# Mutating a minibinder against a FliN-like domain

The target was a flagellar motor switch protein FliN-like C-terminal domain-containing protein from Paenibacillaceae: MLKNSGAPELKVEVIEGDVIWLEHTVADVVRGGDVTIGPGCRIGLVEYRGTFQQDKQSDIAESRNVG

The starting design was a 94-residue minibinder: GSFAFALDPNGTTLYLFFEDDDDDDDSGVPLPVRAPADLDPRDPAFRRVLIERAIRAARERGLKVSESLIRETVSRAVDIAIEKGLFPNPAAAD

In silico complex, binder last:
Amino acid sequence: MLKNSGAPELKVEVIEGDVIWLEHTVADVVRGGDVTIGPGCRIGLVEYRGTFQQDKQSDIAESRNVG
Amino acid sequence: GSFAFALDPNGTTLYLFFEDDDDDDDSGVPLPVRAPADLDPRDPAFRRVLIERAIRAARERGLKVSESLIRETVSRAVDIAIEKGLFPNPAAAD
């Protein structure tokens, strides 16, 4: 069984804003207008009102347009 | 490393997210940093003021984040925001 490498990750329960840009970030919920999810992200739910872009090296369980 | 920022609708507040060196604070709290409203984001003075304000805000909150990391994070966020058109441009403000 492999452990994580121990490198610190940015962990945020909820990220809210209008324009959001994330890389190598773990979050439960991201809510914004224009959301960009870069590489290395693990996110439970993204809710966006405008545009949404996701890097292929990210993991998003669910995304919803709420705008 | 981790890199996260957010902007409010008019780009007047930059929200930065830094991890703490200690593991006992697992959730990042946004660090709001007010942008200089009368400077163009492409002016080098714009990011210098933002960096100074970010360092002050981080120290007031007691964050254990180096000044060099703050400077790098703000500079990168401003570069991305300019490149992707995330700040309101003066020409686009009409």
């Amino acid at each position: 069984m492999l452990k994580n490498s121990g490198a610190p990750e940015l962990k945020v329960e909820v990220i809210e804003g209008d324009v959001i840009w994330l890389e190598h970030t773990v979050a439960d919920v991201v809510r914004g207008g224009d959301v960009t999810i870069g590489p290395g992200c693990r996110i439970g739910l993204v809710e966006y009102r405008g545009t949404f872009q996701q890097d292929k090296q990210s993991d998003i369980a669910e995304s919803r347009n709420v705008g | 490393g981790s890199f996260a920022f957010a902007l409010d609708p008019n780009g007047t507040t930059l929200y930065l997210f830094f991890e703490d060196d200690d593991d006992d604070d697992d959730s990042g709290v946004p660090l709001p940093v007010r942008a200089p409203a009368d400077l163009d984001p492409r002016d080098p003075a714009f990011r210098r003021v933002l960096i100074e304000r970010a360092i002050r805000a981080a120290r007031e909150r007691g964050l254990k984040v180096s000044e060099s990391l703050i400077r790098e994070t703000v500079s990168r966020a401003v570069d991305i925001a300019i490149e992707k058109g995330l700040f309101p441009n003066p020409a686009a403000a009409d």

The site ran from target Pro8 to Thr25. The binder's first strand paired with the backbone of target Asp18, Val19, Trp21 and Glu23, while its second strand and the following loop covered target Pro8, Glu9, Leu10, Val12 and Ile15. All structures were computed, and changes in binding reflect a model's assessment of each interface, not measurements. Each variant was built on and compared with the incumbent, the best design so far.

## F5Y/P9Y

Binder Phe5, in the first strand, lay against target Trp21 and hydrogen-bonded to its backbone; loop residue Pro9 rested on target Asp18. With tyrosine at both positions, the modelled interaction got weaker, and the starting design was retained. The variant could not be placed reliably, so neither mutation could be singled out.

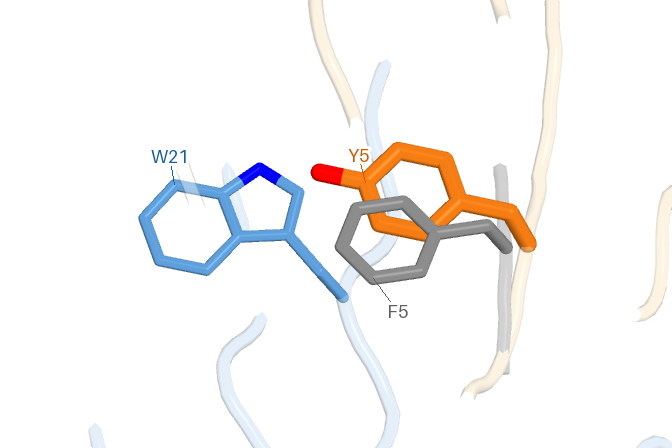
F5Y beside target Trp21, with the old side chain gray, the new one orange and target residues blue. Dashes in these pictures mark polar contacts in a single prediction; the text counts only contacts that most of the models share.

## S2L/F3E

Binder Ser2 hydrogen-bonded to the backbone of target Leu10 and His24, and Phe3 lay across target Trp21 and Glu23. Replacing them brought a large predicted loss and an uncertain placement. Leucine cannot make serine's side-chain hydrogen bonds, and glutamate may have been repelled by Glu23.

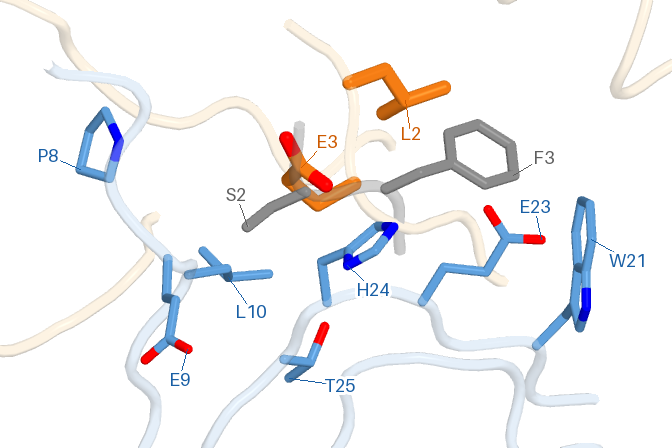
S2L/F3E near target Leu10, Trp21, Glu23 and His24.

## G28I/R76H

Binder loop residue Gly28 grazed target Lys11 and Val12, while Arg76, on the second helix, formed a salt bridge with target Glu23. This variant was expected to be a much weaker binder and had no dependable pose. Isoleucine may have crowded the loop, and the shorter, mostly neutral histidine would be a poor partner for glutamate.

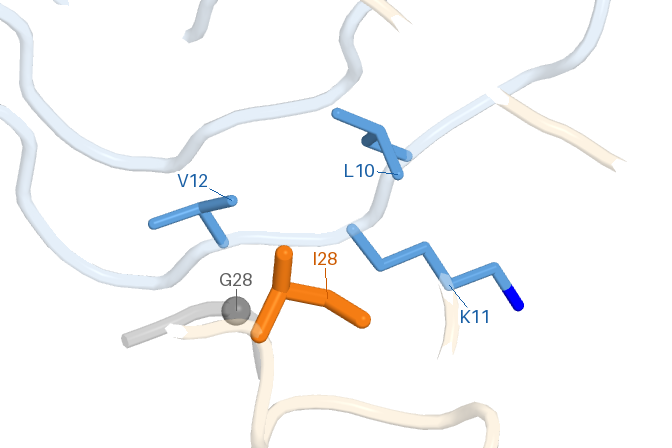
G28I beside target Leu10, Lys11 and Val12.

## P9F/E19K

Binder Pro9 contacted target Asp18; Glu19 lay along target Pro8 to Leu10, hydrogen-bonding to the backbone of Glu9 and Leu10. A predicted loss followed, with the binding mode unresolved. Lysine cannot accept hydrogen bonds as a carboxylate does, although another aromatic ring at position 9 was also suspect.

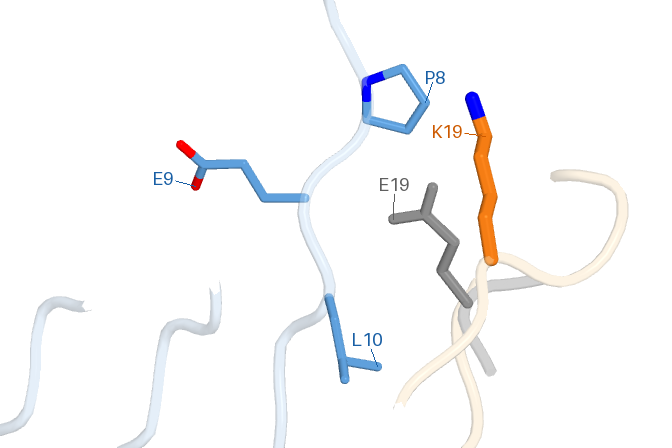
E19K near target Pro8, Glu9 and Leu10, with the variant laid onto the earlier design's pose.

## D25G/G28A

In the binder's acidic loop, Asp25 had no consistent target contact, and Gly28 only skimmed target Lys11 and Val12. The modelled interaction became much stronger, making this variant the incumbent. Ala28 formed a backbone hydrogen bond with Lys11, which Gly25 lightly brushed. Elsewhere, binder Ser2 settled against target His24, while Glu19 and the first strand's Ala4 and Ala6 made only light contacts. Alanine, being less flexible than glycine, may have steadied the backbone for pairing, though Gly25 could also have helped.

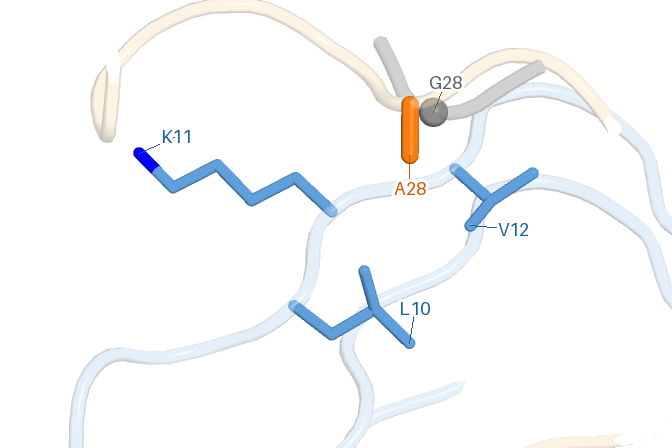
G28A alongside target Leu10, Lys11 and Val12.

## S2L/F18M

Binder Ser2 now hydrogen-bonded to the backbone of target Pro8, Leu10 and His24, whereas Phe18, just beyond the second strand, made marginal contact with Leu10. The pair produced a large predicted loss, without a trustworthy pose. This second setback involving Leu2 suggested limited room there, although the partner mutations could have contributed.

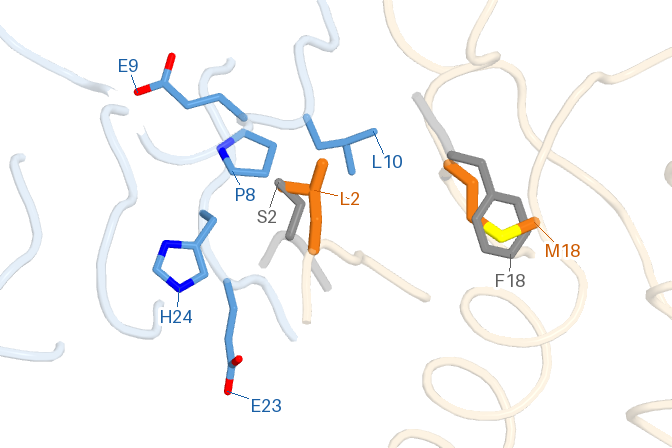
S2L/F18M near target Pro8, Leu10 and His24.

## S2Q/E19Y

Binder Ser2 was tucked against target Leu10 and His24, and Glu19 brushed target Glu9, Leu10 and Lys11. Enlarging both gave a variant expected to bind far more weakly, and its position was uncertain. Glutamine can hydrogen-bond, so if position 2 was responsible, size was a likelier problem than polarity.

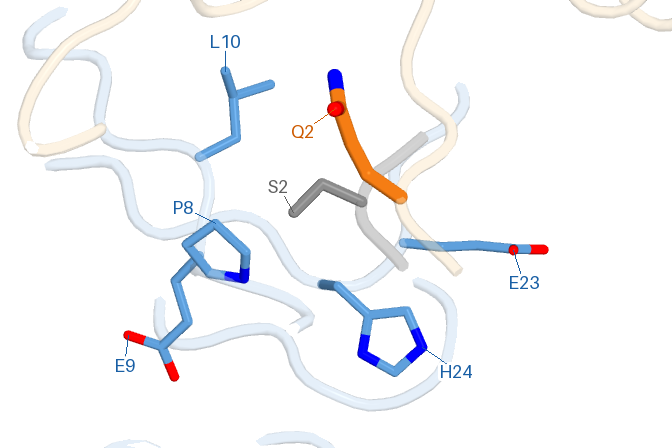
S2Q near target Pro8, Leu10 and His24.

## G1L/A4L

The binder's terminal Gly1 grazed target His24, and strand residue Ala4 made light contact with target Leu10, Trp21, Leu22 and Thr25. Two leucines made the modelled interaction much weaker. No reliable pose emerged, but a larger side chain at position 4 might have pushed the paired strands apart.

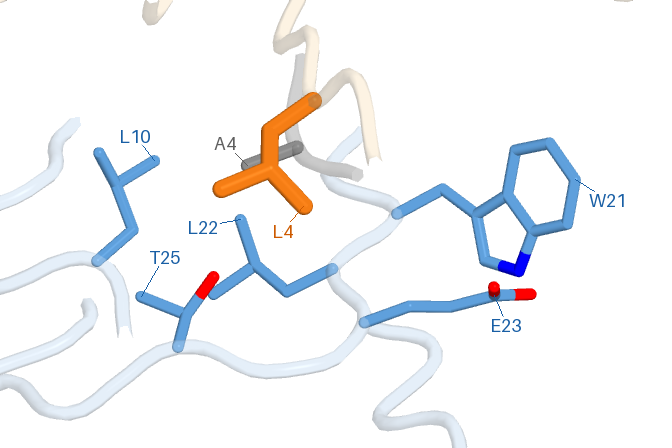
A4L among target Leu10, Trp21, Leu22 and Thr25.

## A28G/V49A

Binder Ala28 shared a backbone hydrogen bond with target Lys11; Val49, in the first helix, made no steady target contact. The result was a predicted loss. Gly28 lacked that bond and merely skimmed target Leu10 to Val12, while Ala49 stayed off the interface. This supported a role for Ala28, although V49A might have affected the fold.

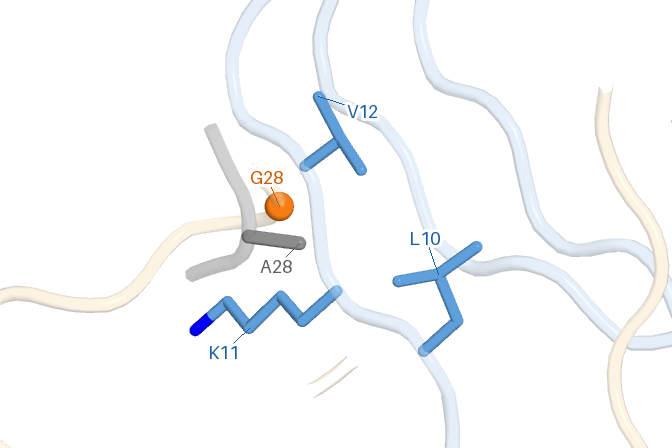
A28G beside target Leu10, Lys11 and Val12.

## F3Q/A6D

In the binder's first strand, Phe3 covered target Trp21 and Glu23, and Ala6 lay lightly against target Glu16, Gly17, Val19 and Ile20. The variant was expected to be a far weaker binder and could not be positioned with confidence. Glutamine reduced the nonpolar surface, while aspartate probably suited neither the hydrophobic neighbours nor the acidic Glu16.

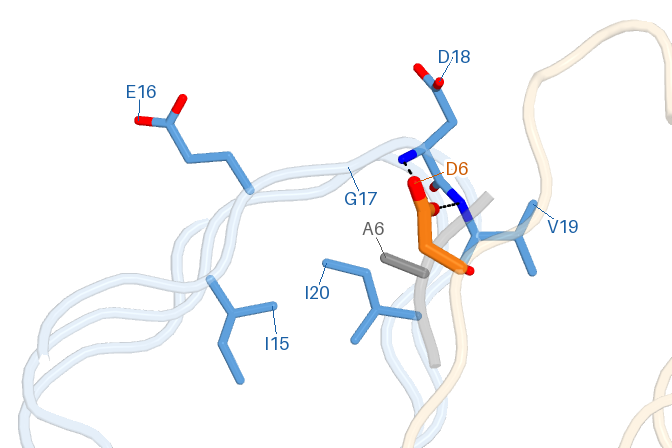
A6D near target Ile15 to Ile20.

## L7Q/D24K

Binder Leu7 paired through its backbone with target Asp18 and Val19; loop residue Asp24 had no lasting target contact. A large predicted loss resulted, with no settled pose. The contacts did not explain this, since glutamine can make the same backbone bonds.

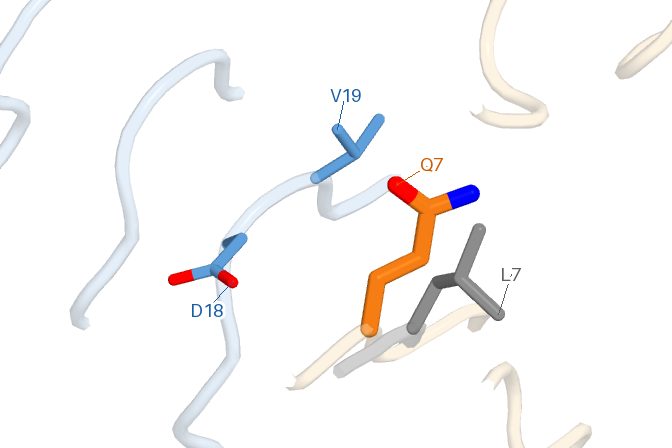
L7Q beside target Asp18 and Val19.

## F5Y/F17Q

Binder Phe5 rested on target Trp21, and Phe17, in the second strand, covered target Leu10, Val12 and Ile15. Here the modelled interaction got much weaker, and the placement was unreliable. Glutamine would cover that hydrophobic patch poorly, but Tyr5 had also appeared in an earlier weakened variant.

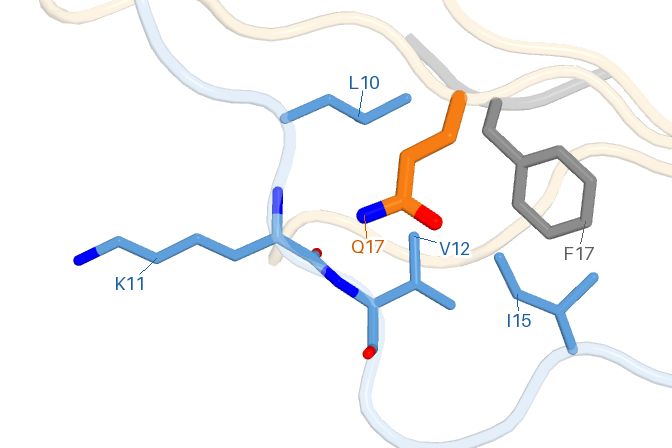
F17Q near target Leu10, Val12 and Ile15, with the variant laid onto the earlier design's pose.

## G1S/S2A

At the binder's amino terminus, Gly1 brushed target His24, and Ser2 hydrogen-bonded to the backbone of target Pro8, Leu10 and His24. The mutations gave a predicted gain and were carried forward. Ser1 lightly touched target Pro8, Glu23 and His24, while Ala2 nestled against Glu9 and Leu10. Serine's hydrogen bonds thus appeared dispensable, and smallness seemed to matter more at position 2, though the credit could not be divided.

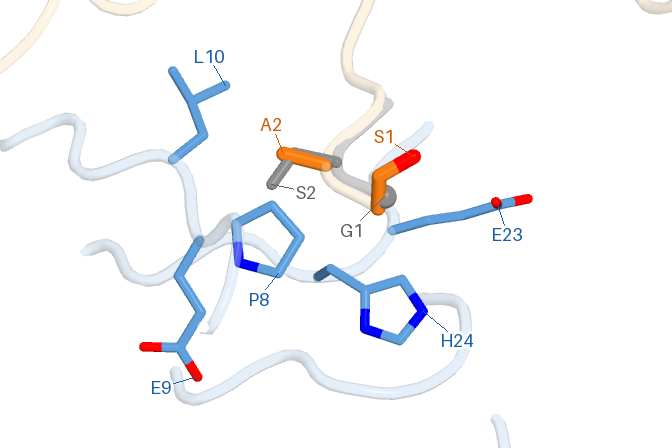
G1S/S2A near target Pro8, Glu9, Leu10, Glu23 and His24.

## F3L/P9A

Binder Phe3 spanned target Trp21 and Glu23, and Pro9 leaned on target Asp18. This variant was expected to be a stronger binder and became the incumbent. Leu3 kept both the backbone bond and the packing with Glu23, but no longer rested on Trp21. Ala9 stayed against Asp18 and added a hydrogen bond to it through its own backbone, plausibly because alanine has the amide hydrogen that proline lacks. Binder Phe17 lost its packing against target Leu10.

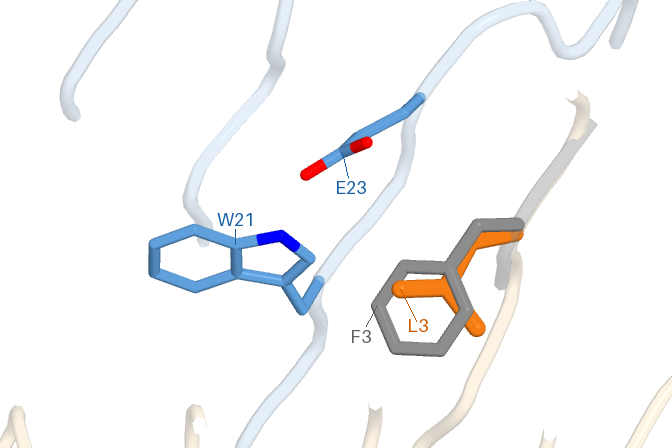
F3L beside target Trp21 and Glu23.

## S27E/E72R

Binder loop residue Ser27 lay against target Val12 and Glu13, whereas Glu72, on the second helix, had no regular target contact. Predicted binding was essentially unchanged, and the incumbent stood. Glu27 additionally reached target Lys11 and hydrogen-bonded to the backbone of Glu13, but nearby negative charges on target Glu13 and Asp28 may have offset this. Arg72 remained off the interface, and binder Ala6 gained packing against target Ile20.

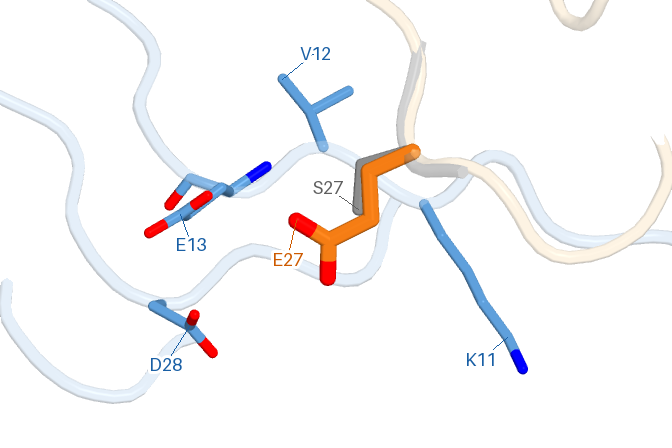
S27E among target Lys11, Val12, Glu13 and Asp28.

## S27E/L69R

The same mutation of binder Ser27, beside target Val12 and Glu13, was paired with one at Leu69, a helical residue without steady target contact. There was neither a clear predicted gain nor a loss. Glu27 again contacted Lys11 to Glu13 while sitting near the like charge of Glu13, suggesting a similar trade-off. Arg69 found no consistent partner on the target, and binder Leu86 gained contact with target Trp21.

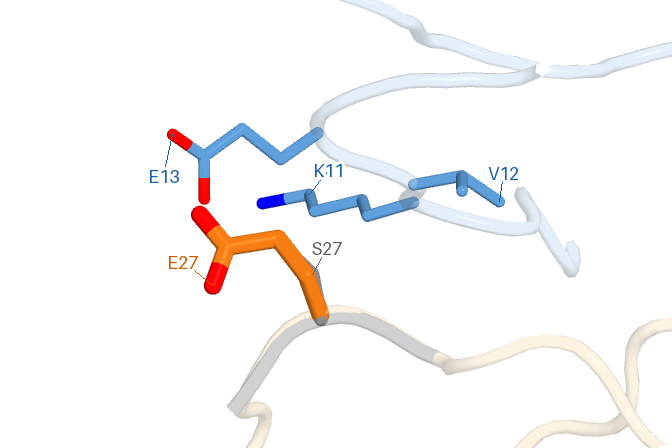
S27E beside target Lys11, Val12 and Glu13.

## F5H/A28V

Binder Phe5 stacked against target Trp21 and paired with its backbone, while Ala28 paired with target Lys11. The modelled interaction weakened greatly, leaving the pose in doubt. Histidine offered a smaller, more polar ring, and valine, branched like the isoleucine tried earlier, may have been too bulky for position 28.

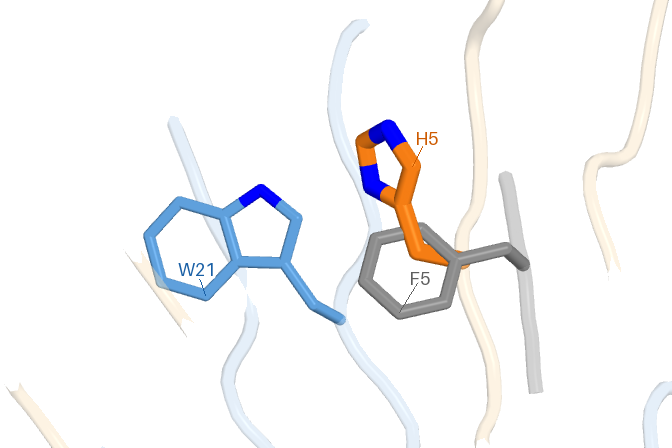
F5H beside target Trp21.

## D8S/F17Y

Binder loop residue Asp8 grazed target Asp18, and Phe17 covered target Val12 and Ile15. The variant was expected to bind about as well as the incumbent and was not adopted. Ser8 and Tyr17 made the same contacts as their predecessors, suggesting that the aromatic ring sufficed and its added hydroxyl was tolerated.

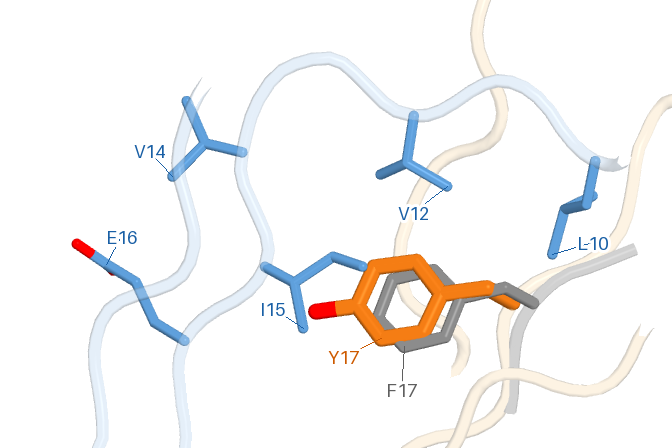
F17Y near target Leu10, Val12, Val14, Ile15 and Glu16.

## L3A/F5M

Binder Leu3 and Phe5 lay against target Glu23 and Trp21, respectively, each also bonding backbone to backbone. Mutating them caused a large predicted loss. Both backbone bonds survived, and the backbone of Ala3 added one to target Thr25, but both side-chain packing contacts disappeared. Binder Ala2 also shifted from target His24 to Glu9. Strand pairing apparently needed side-chain coverage to support it.

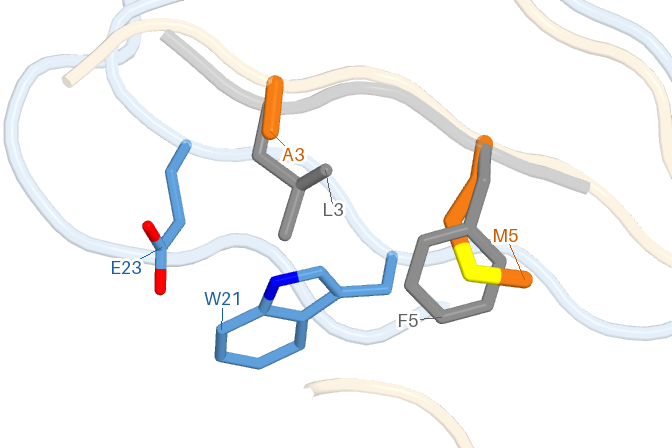
L3A/F5M beside target Trp21 and Glu23.

## The resulting design

The best design carried G1S/S2A/F3L/P9A/D25G/G28A: SALAFALDANGTTLYLFFEDDDDDGDSAVPLPVRAPADLDPRDPAFRRVLIERAIRAARERGLKVSESLIRETVSRAVDIAIEKGLFPNPAAAD

Its interface was modelled with confidence, and it was expected to be a much stronger binder than the starting design.

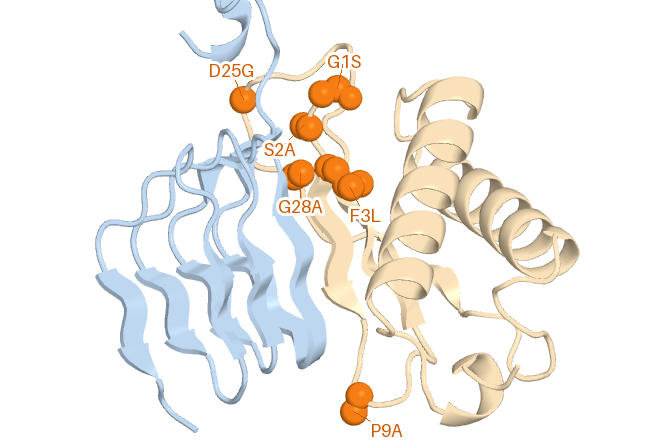
The final complex, with the target pale blue, the binder pale orange and side chains that differ from the start as orange spheres.

## What the predictions favor

The predictions favored backbone pairing supported by nonpolar side chains. Binder positions 3, 5 and 7 paired along target Asp18 to Glu23, best with leucine, phenylalanine and leucine, respectively. Alanine at 9 and 28 added hydrogen bonds to target Asp18 and Lys11. Position 2 suited a small residue against target Leu10 and His24, and position 17 an aromatic ring over target Val12 and Ile15. Binder Arg76 retained its salt bridge to target Glu23, with Ile80 and Lys84 against target Trp21 and Leu86 against target Val19.

Predicted losses argued against bulk at binder positions 2, 4, 9 and 28, against polar residues at 3, 6 and 7 or glutamine at 17, and against replacing Phe5, Glu19 or Arg76. Because mutations came in pairs, each of these preferences remained an inference.